Designing a nanobody against a bacterial ferredoxin-type domain

The target is the 2Fe-2S ferredoxin-type domain of the anthranilate 1,2-dioxygenase electron transfer component from Acinetobacter baylyi.

Target sequence: HSVALNFADGKTFFIAVQEDELLLDAAVRQGINLPLDCREGVCGTCQGTCETGIYEQEYVDEDALSERDLAKRKMLACQTRVKSNAAFYFDHHS

Starting nanobody, numbered sequentially rather than by an antibody scheme: QVQLVESGGGLVQAGGSLRLSCAVSGRVSNILVMGWFRQAPGKEREFVATIEWIDGSTLYADSVKGRFTISRDTAKNMVFLQMNSLKIEDTALYYCAVQLLIRKRSGRRPSPRAYWGQGTQVTVSS

The two are predicted to dock like this:
Amino acid sequence: HSVALNFADGKTFFIAVQEDELLLDAAVRQGINLPLDCREGVCGTCQGTCETGIYEQEYVDEDALSERDLAKRKMLACQTRVKSNAAFYFDHHS
Amino acid sequence: QVQLVESGGGLVQAGGSLRLSCAVSGRVSNILVMGWFRQAPGKEREFVATIEWIDGSTLYADSVKGRFTISRDTAKNMVFLQMNSLKIEDTALYYCAVQLLIRKRSGRRPSPRAYWGQGTQVTVSS
Repeated sequence: HSVALNFADGKTFFIAVQEDELLLDAAVRQGINLPLDCREGVCGTCQGTCETGIYEQEYVDEDALSERDLAKRKMLACQTRVKSNAAFYFDHHS
Repeated sequence: QVQLVESGGGLVQAGGSLRLSCAVSGRVSNILVMGWFRQAPGKEREFVATIEWIDGSTLYADSVKGRFTISRDTAKNMVFLQMNSLKIEDTALYYCAVQLLIRKRSGRRPSPRAYWGQGTQVTVSS
């Protein structure tokens, strides 16, 4: 899949993400710095918002993203597998 | 178990119109977004239009803006794509997709899951 990563500084990067690959792993192997800490879905540091497309997500702790956050399509890049071409916004500088 | 059924595809002359429908059935809860994607022969599947389920916000690919309109029926768990001013390059297999929050077990946290329909063919002739 082709995935756009949009950042708070207005920059956009396009990366290739395989269907069963975690979004964070794809970004790191392609040299894009995403915010990260635990990589286990518990800290919320790799949080972004899906703007376009659809995804599935592994376990995310309630303290990292509430059920309301999930309903607003907030996601953790370390737990997310993309299921279409997609765009995500990260409220961080690239 | 969740199933999506598309309908409304067919053969139409350039400049014509079609309306696609998609219904979600099965254990349907907490729809986040529904939409349409398409795949032309030899090309990657591309985004066409999505509608956010709760607030009705729509998003369109630039190639279809002003020609296609997505709408929803929240009571029936259906999404529609009105396609006007069709062009030959709109020829593709159109897929309905949904993102749901799914609880696998009672009391567990829901997780986002994606489901796809089998697709409905739209063919635009000159």

Every structure and binding effect described here is inferred by computation, and none has been measured.

Does Val28Ile make this nanobody a weaker binder of the target? No, predicted binding is about the same. Position 28 lies in the binder's CDR1, and neither valine nor the slightly larger isoleucine keeps a lasting contact with the target. The starting design remains the baseline, the best design so far and the parent of the next mutant.

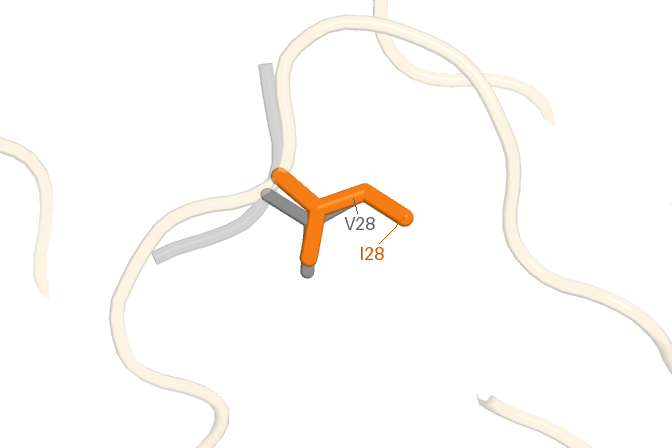
Val28Ile has no target residue near enough to draw; close-ups show the old side chain in gray, the new one in orange and target residues in blue. The close-ups each come from a single predicted structure, whose polar contacts are dashed; the description keeps to bonds found in a majority of the models.

Would Asn30Ser, Val33Leu and Pro110Arg together hurt how the binder sticks? No, they are predicted to help. In CDR1, position 30 stays free of the target, and Leu33 rests against target Arg73 as valine does. In CDR3, Pro110 only leans on target Glu67, whereas Arg110 forms a salt bridge with it, and binder Arg103 loses its own bridge to that residue. The new charge pair may contribute, but no mutant isolates it. All three replacements enter the baseline.

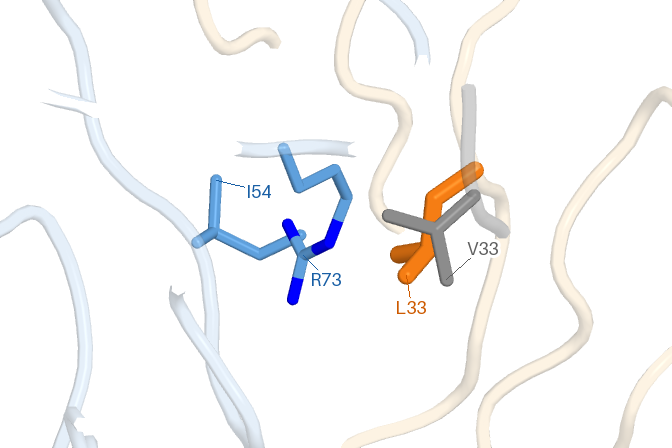
Val33Leu is shown with target Ile54 and Arg73.

Is Leu59Met a gain-of-affinity replacement? No, computed affinity is essentially unchanged. Both side chains at this CDR2 position lie against target Thr52, so one hydrophobic residue seems to stand in for another of similar size. The baseline keeps leucine.

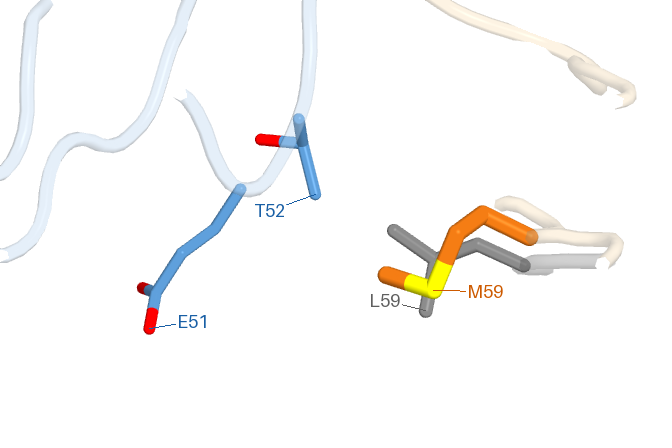
Leu59Met is shown with target Glu51 and Thr52.

Does Pro112Tyr weaken the binder? Yes, it is predicted to, and proline stays. Pro112 in CDR3 touches target Tyr55 and Gln57 and shares a backbone hydrogen bond with Gln57. Tyrosine keeps all this, reaches target Glu56 and Leu70, and hydrogen bonds to the Leu70 backbone. Elsewhere, salt bridges appear, but binder Leu32 leaves target Ala71 and binder Arg109 loses hydrogen bonds to target Val60 and Asp61. Making room for the ring may cost more than its contacts return.

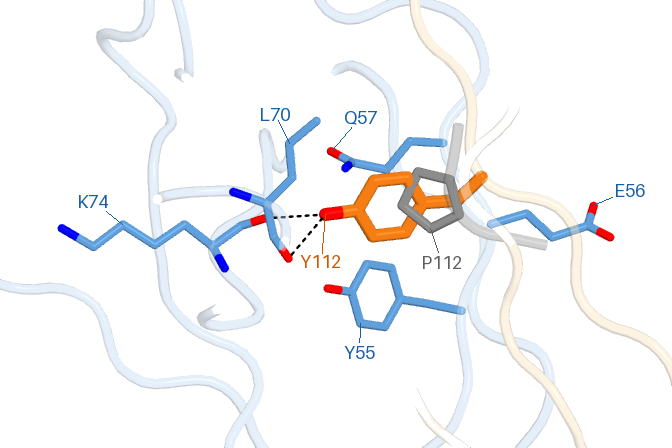
Pro112Tyr is shown with target Tyr55, Glu56, Gln57 and Leu70.

Would Ala114His hurt the binder's hold on the target? Yes, it is predicted to hurt badly. Ala114 in CDR3 fits against target Glu56 and Lys83, with its backbone hydrogen bonded to Glu56. The histidine mutant cannot be placed reliably on the target, so its contacts are unknown. A ring may be too large for a site that suits a methyl group. Alanine stays.

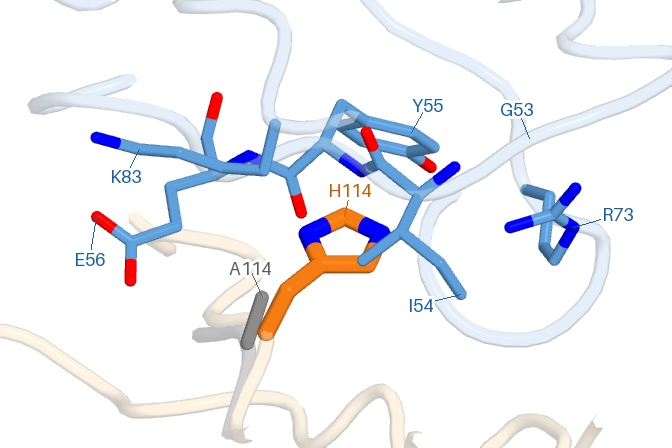
Ala114His is laid onto the baseline pose, with target residues including Ile54, Glu56 and Lys83.

Does Leu33Trp bring a gain in affinity? No, it reduces predicted affinity. Tryptophan keeps this CDR1 position's contact with target Arg73 and adds target Tyr55, but the binder shifts. Amid several exchanged contacts, binder Gln99 loses its hydrogen bond to Arg73. The bulky indole probably forces a less suitable seating than valine or leucine allows, and Leu33 is retained.

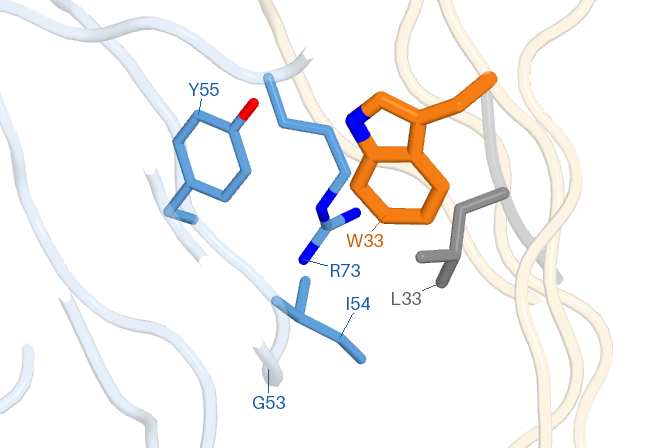
Leu33Trp is shown with target Gly53, Ile54, Tyr55 and Arg73.

Does Gln99Phe make this a weaker binder? Yes, far weaker in the prediction. Gln99 in CDR3 lies against target Tyr55 and hydrogen bonds both to its backbone and to target Arg73. A phenylalanine side chain can make neither bond, and no dependable bound arrangement emerges. The site seems to need the polar amide, though added bulk could also matter. The baseline keeps glutamine.

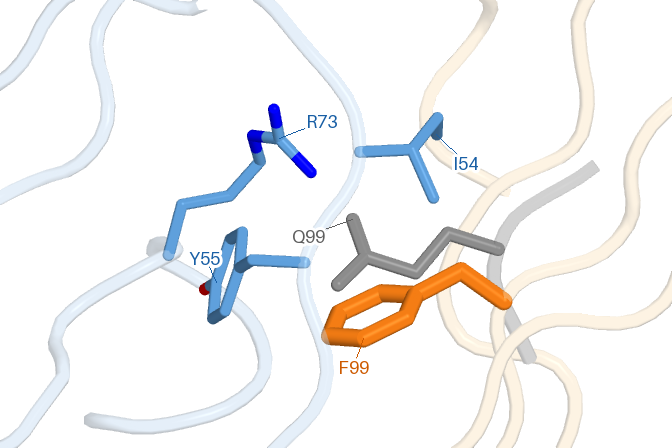
Gln99Phe is shown with target Ile54, Tyr55 and Arg73.

Would Lys104Glu hurt how the binder sticks? No, it is actually expected to help. Lys104 in CDR3 forms a salt bridge with target Glu58, while glutamate only grazes target Tyr59, so the local contacts do not explain the gain. Farther away, binder Leu32, Phe37 and Glu44 pick up target Leu70, Gly53 and Asn85 respectively, while binder Gln99 and Arg109 lose hydrogen bonds. The benefit may come from this wider adjustment. Glu104 joins the baseline.

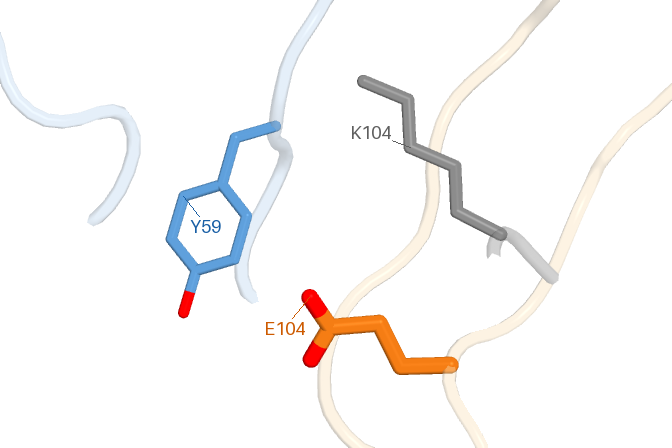
Lys104Glu is shown with target Tyr59, the old binder laid onto the new pose.

Is Ala97Arg a gain-of-affinity replacement? No, computed affinity falls sharply. Ala97, at the base of CDR3, just brushes target Ile54, and with arginine there is no trustworthy model of the complex. A long, charged side chain probably fits poorly beside that hydrophobic residue. Alanine is kept.

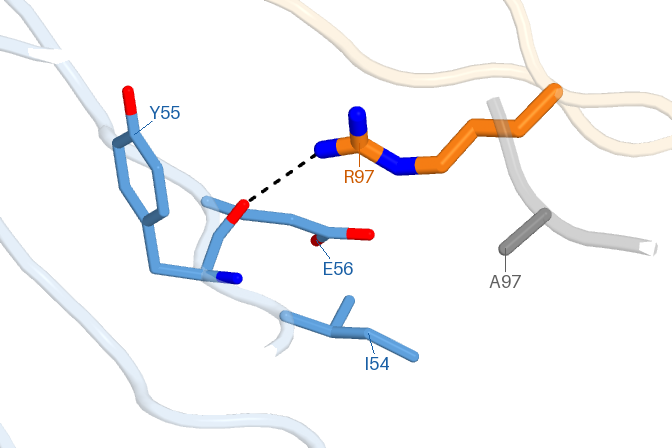
Ala97Arg is shown with target Ile54, Tyr55 and Glu56.

Does Leu59Asn weaken binding? No, modelled binding hardly moves. The CDR2 residue trades its packing against target Thr52 for a hydrogen bond to the backbone of target Glu51, and binder Arg108 loses hold of target Glu62. Since leucine, methionine and asparagine fare alike, position 59 appears tolerant. The baseline is unchanged.

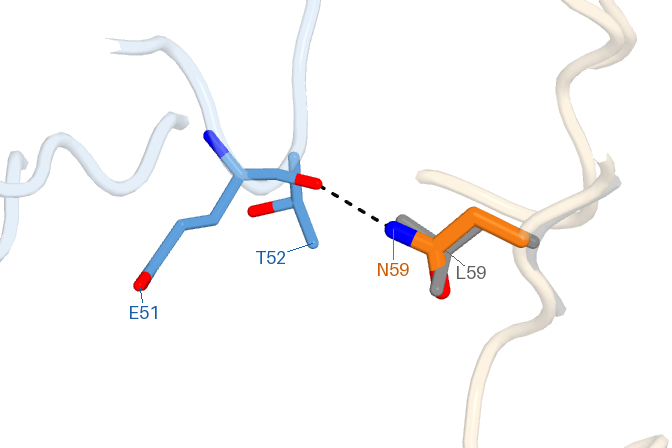
Leu59Asn is shown with target Glu51 and Thr52.

Would Leu32Asp hurt the binder's grip? Yes, it is predicted to hurt. Leu32 in CDR1 covers target Leu70 and Ala71, and aspartate abandons them for a salt bridge with target Arg73. The bridge from binder Glu52 to target Lys72 also disappears. The new charge pair apparently cannot make up for the lost contacts, perhaps because charged groups must shed water to meet. Leucine stays.

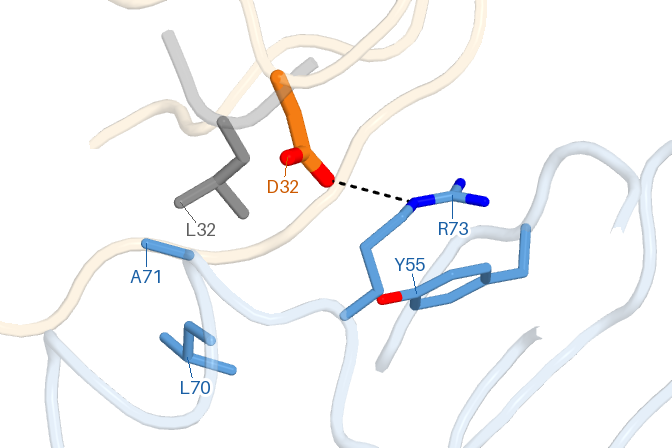
Leu32Asp is shown with target Tyr55, Leu70, Ala71 and Arg73.

Does Glu104Arg raise affinity? No, it lowers predicted affinity. Arginine skims target Gln57 instead of Tyr59, and the contacts that binder Leu32, Phe37 and Glu44 gained with Glu104 vanish as the earlier hydrogen bonds return. Both positive residues tried here fare worse than glutamate, which suggests that charge at this position influences how the binder settles. Glu104 remains.

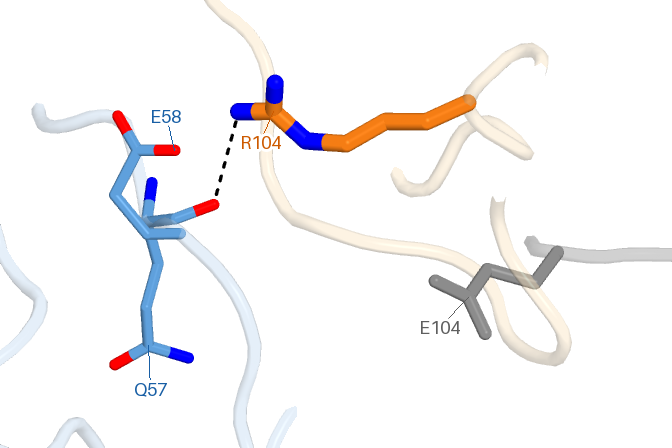
Glu104Arg is shown with target Gln57 and Glu58, the old binder laid onto the new pose.

Do Arg109Gly, Arg110Asn and Arg113Glu together make a weaker binder? No, predicted binding is about level. In the current baseline's CDR3, Arg109 rests on target Tyr59, Arg110 hydrogen bonds to the backbone of target Val60, Asp61 and Leu65, and Arg113 bridges to target Glu56. Gly109 and Glu113 make only glancing contact, while Asn110 preserves the backbone-to-backbone bond with Val60 and a contact with target Leu70. The contacts do not explain why so much can be lost so cheaply. None of the three is carried forward.

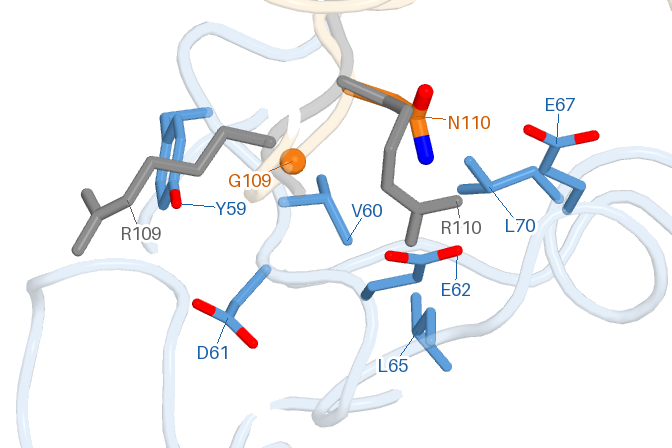
Arg109Gly and Arg110Asn are shown with target residues including Tyr59, Val60, Asp61, Glu62 and Leu70.

Would Leu32Gln, Ile54Phe and Ala114Gln in the binder hurt how it sticks? Yes, the predicted harm is large, and no convincing complex is found. In the baseline, Leu32 covers target Leu70 and Ala71, the binder's own Ile54 in CDR2 brushes Ala71, and Ala114 nestles among target Ile54, Glu56 and Lys83. Crowding at 114 would agree with the histidine mutant, but any of the three could be responsible. All are discarded.

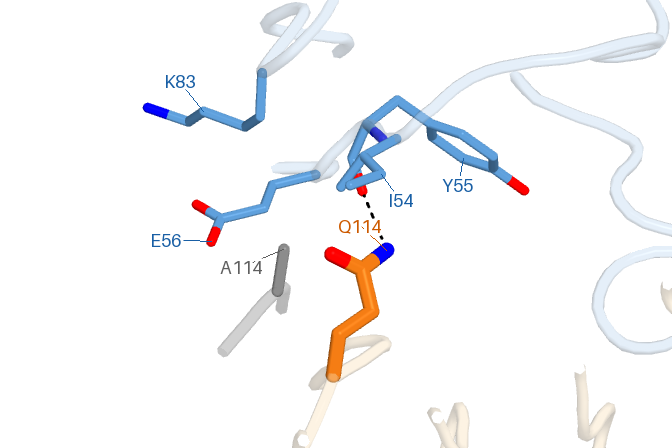
Ala114Gln is shown with target Ile54, Tyr55, Glu56 and Lys83.

Is Arg113Tyr a gain-of-affinity replacement? No, it greatly reduces computed affinity. The CDR3 salt bridge to target Glu56 gives way to a faint touch, and binder Leu32 loses target Leu70 among other changes. The missing bridge is unlikely to be the whole reason, because the triple mutant carrying Glu113 does without it. The aromatic ring itself may suit this part of the loop poorly. Arginine stays.

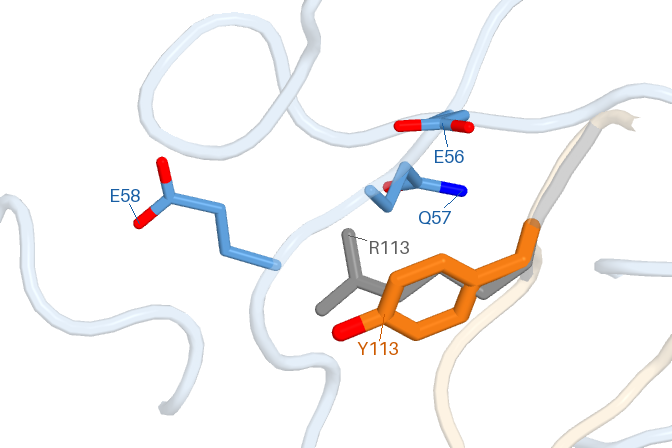
Arg113Tyr is shown with target Glu56, Gln57 and Glu58.

Does Leu101Phe weaken the binder? Yes, it is predicted to be much weaker. Both side chains at this CDR3 position meet target Glu67 and Leu70, so the immediate partners offer no explanation. Elsewhere some hydrogen bonds form, but binder Leu32, Phe37 and Glu52 lose contacts with target Leu70, Gly53 and Lys72 respectively. The larger ring may disturb the surrounding fit. The baseline keeps leucine.

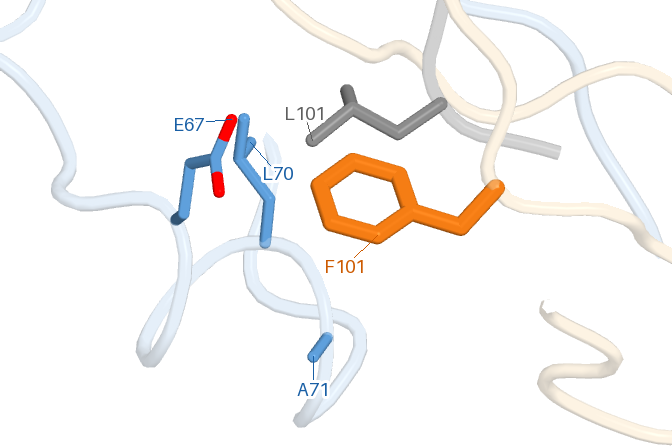
Leu101Phe is shown with target Glu67, Leu70 and Ala71.

Would Pro112Ile hurt the binder's hold? No, it is predicted to help greatly. Isoleucine keeps proline's packing and backbone hydrogen bond with target Gln57. Elsewhere, binder Ser57 and Gln99 gain hydrogen bonds to target Lys72 and Arg73 respectively, and binder Ala97 settles against target Ile54, though a few other contacts lapse. A branched aliphatic residue may let CDR3 seat better than either rigid proline or bulky tyrosine. Ile112 enters the baseline.

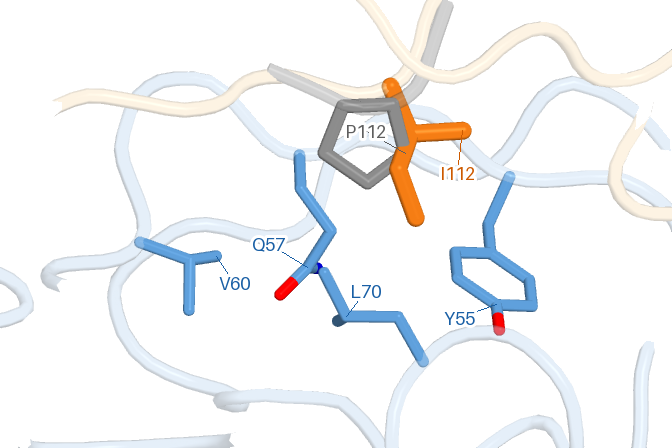
Pro112Ile is shown with target Tyr55, Gln57, Val60 and Leu70.

Is Glu52Arg a gain-of-affinity replacement? No, expected affinity stays about the same. Glu52 in CDR2 bridges to target Lys72 and lies against target Arg73, whereas arginine simply rests on Lys72. Binder Asp55 and Ser57 also lose their bonds to that lysine. These polar links may be worth little overall, perhaps because water competes for them. Glutamate is retained.

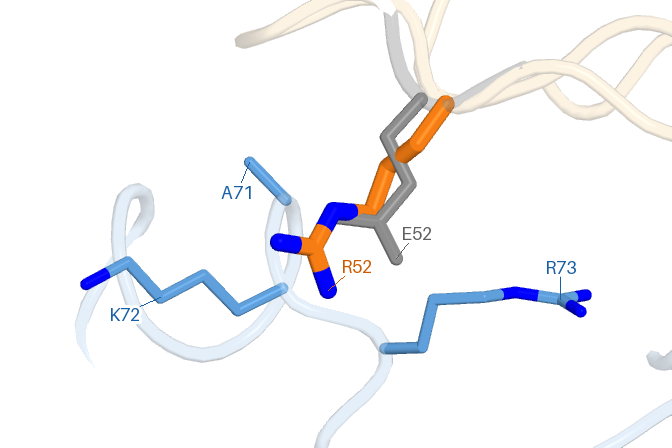
Glu52Arg is shown with target Ala71, Lys72 and Arg73.

The best design overall carries Asn30Ser, Val33Leu, Lys104Glu, Pro110Arg and Pro112Ile. It is predicted to bind far better than the starting nanobody, and its interface is modelled with confidence.

Final sequence: QVQLVESGGGLVQAGGSLRLSCAVSGRVSSILLMGWFRQAPGKEREFVATIEWIDGSTLYADSVKGRFTISRDTAKNMVFLQMNSLKIEDTALYYCAVQLLIRERSGRRRSIRAYWGQGTQVTVSS

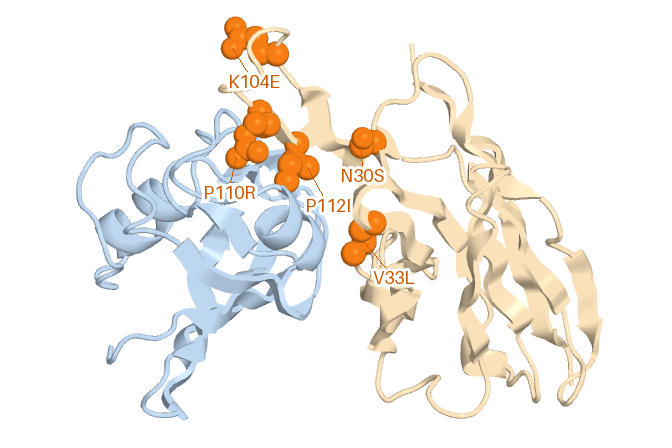
The whole final complex shows the target in pale blue and the binder in pale orange, with side chains that differ from the start as orange spheres.

The predictions favor a binder that fits closely along target residues 52 to 57. That means small side chains at binder positions 97 and 114, glutamine at 99 to hydrogen bond with target Tyr55 and Arg73, and isoleucine at 112, where the backbone pairs with target Gln57. Framework Phe37, Phe47 and Trp116 add packing around target Thr52, Ile54 and Ser84, although no mutant tests them.

Around target Glu67 to Arg73, the predictions favor medium-sized aliphatic side chains, with leucine at binder positions 32, 33 and 101. They also prefer glutamate to a positive residue at 104, despite its slight contact. CDR3 arginines meet the target's acidic residues and loop backbone, but those at 109, 110 and 113 can be exchanged together with little predicted effect, and binder positions 52 and 59 also look tolerant.

The changes to avoid, by these predictions, are aromatic rings at binder positions 33, 99, 101, 112 and 113, large residues at 97 and 114, and aspartate at 32. On this target, a well-fitting side chain appears to count for more than an extra salt bridge.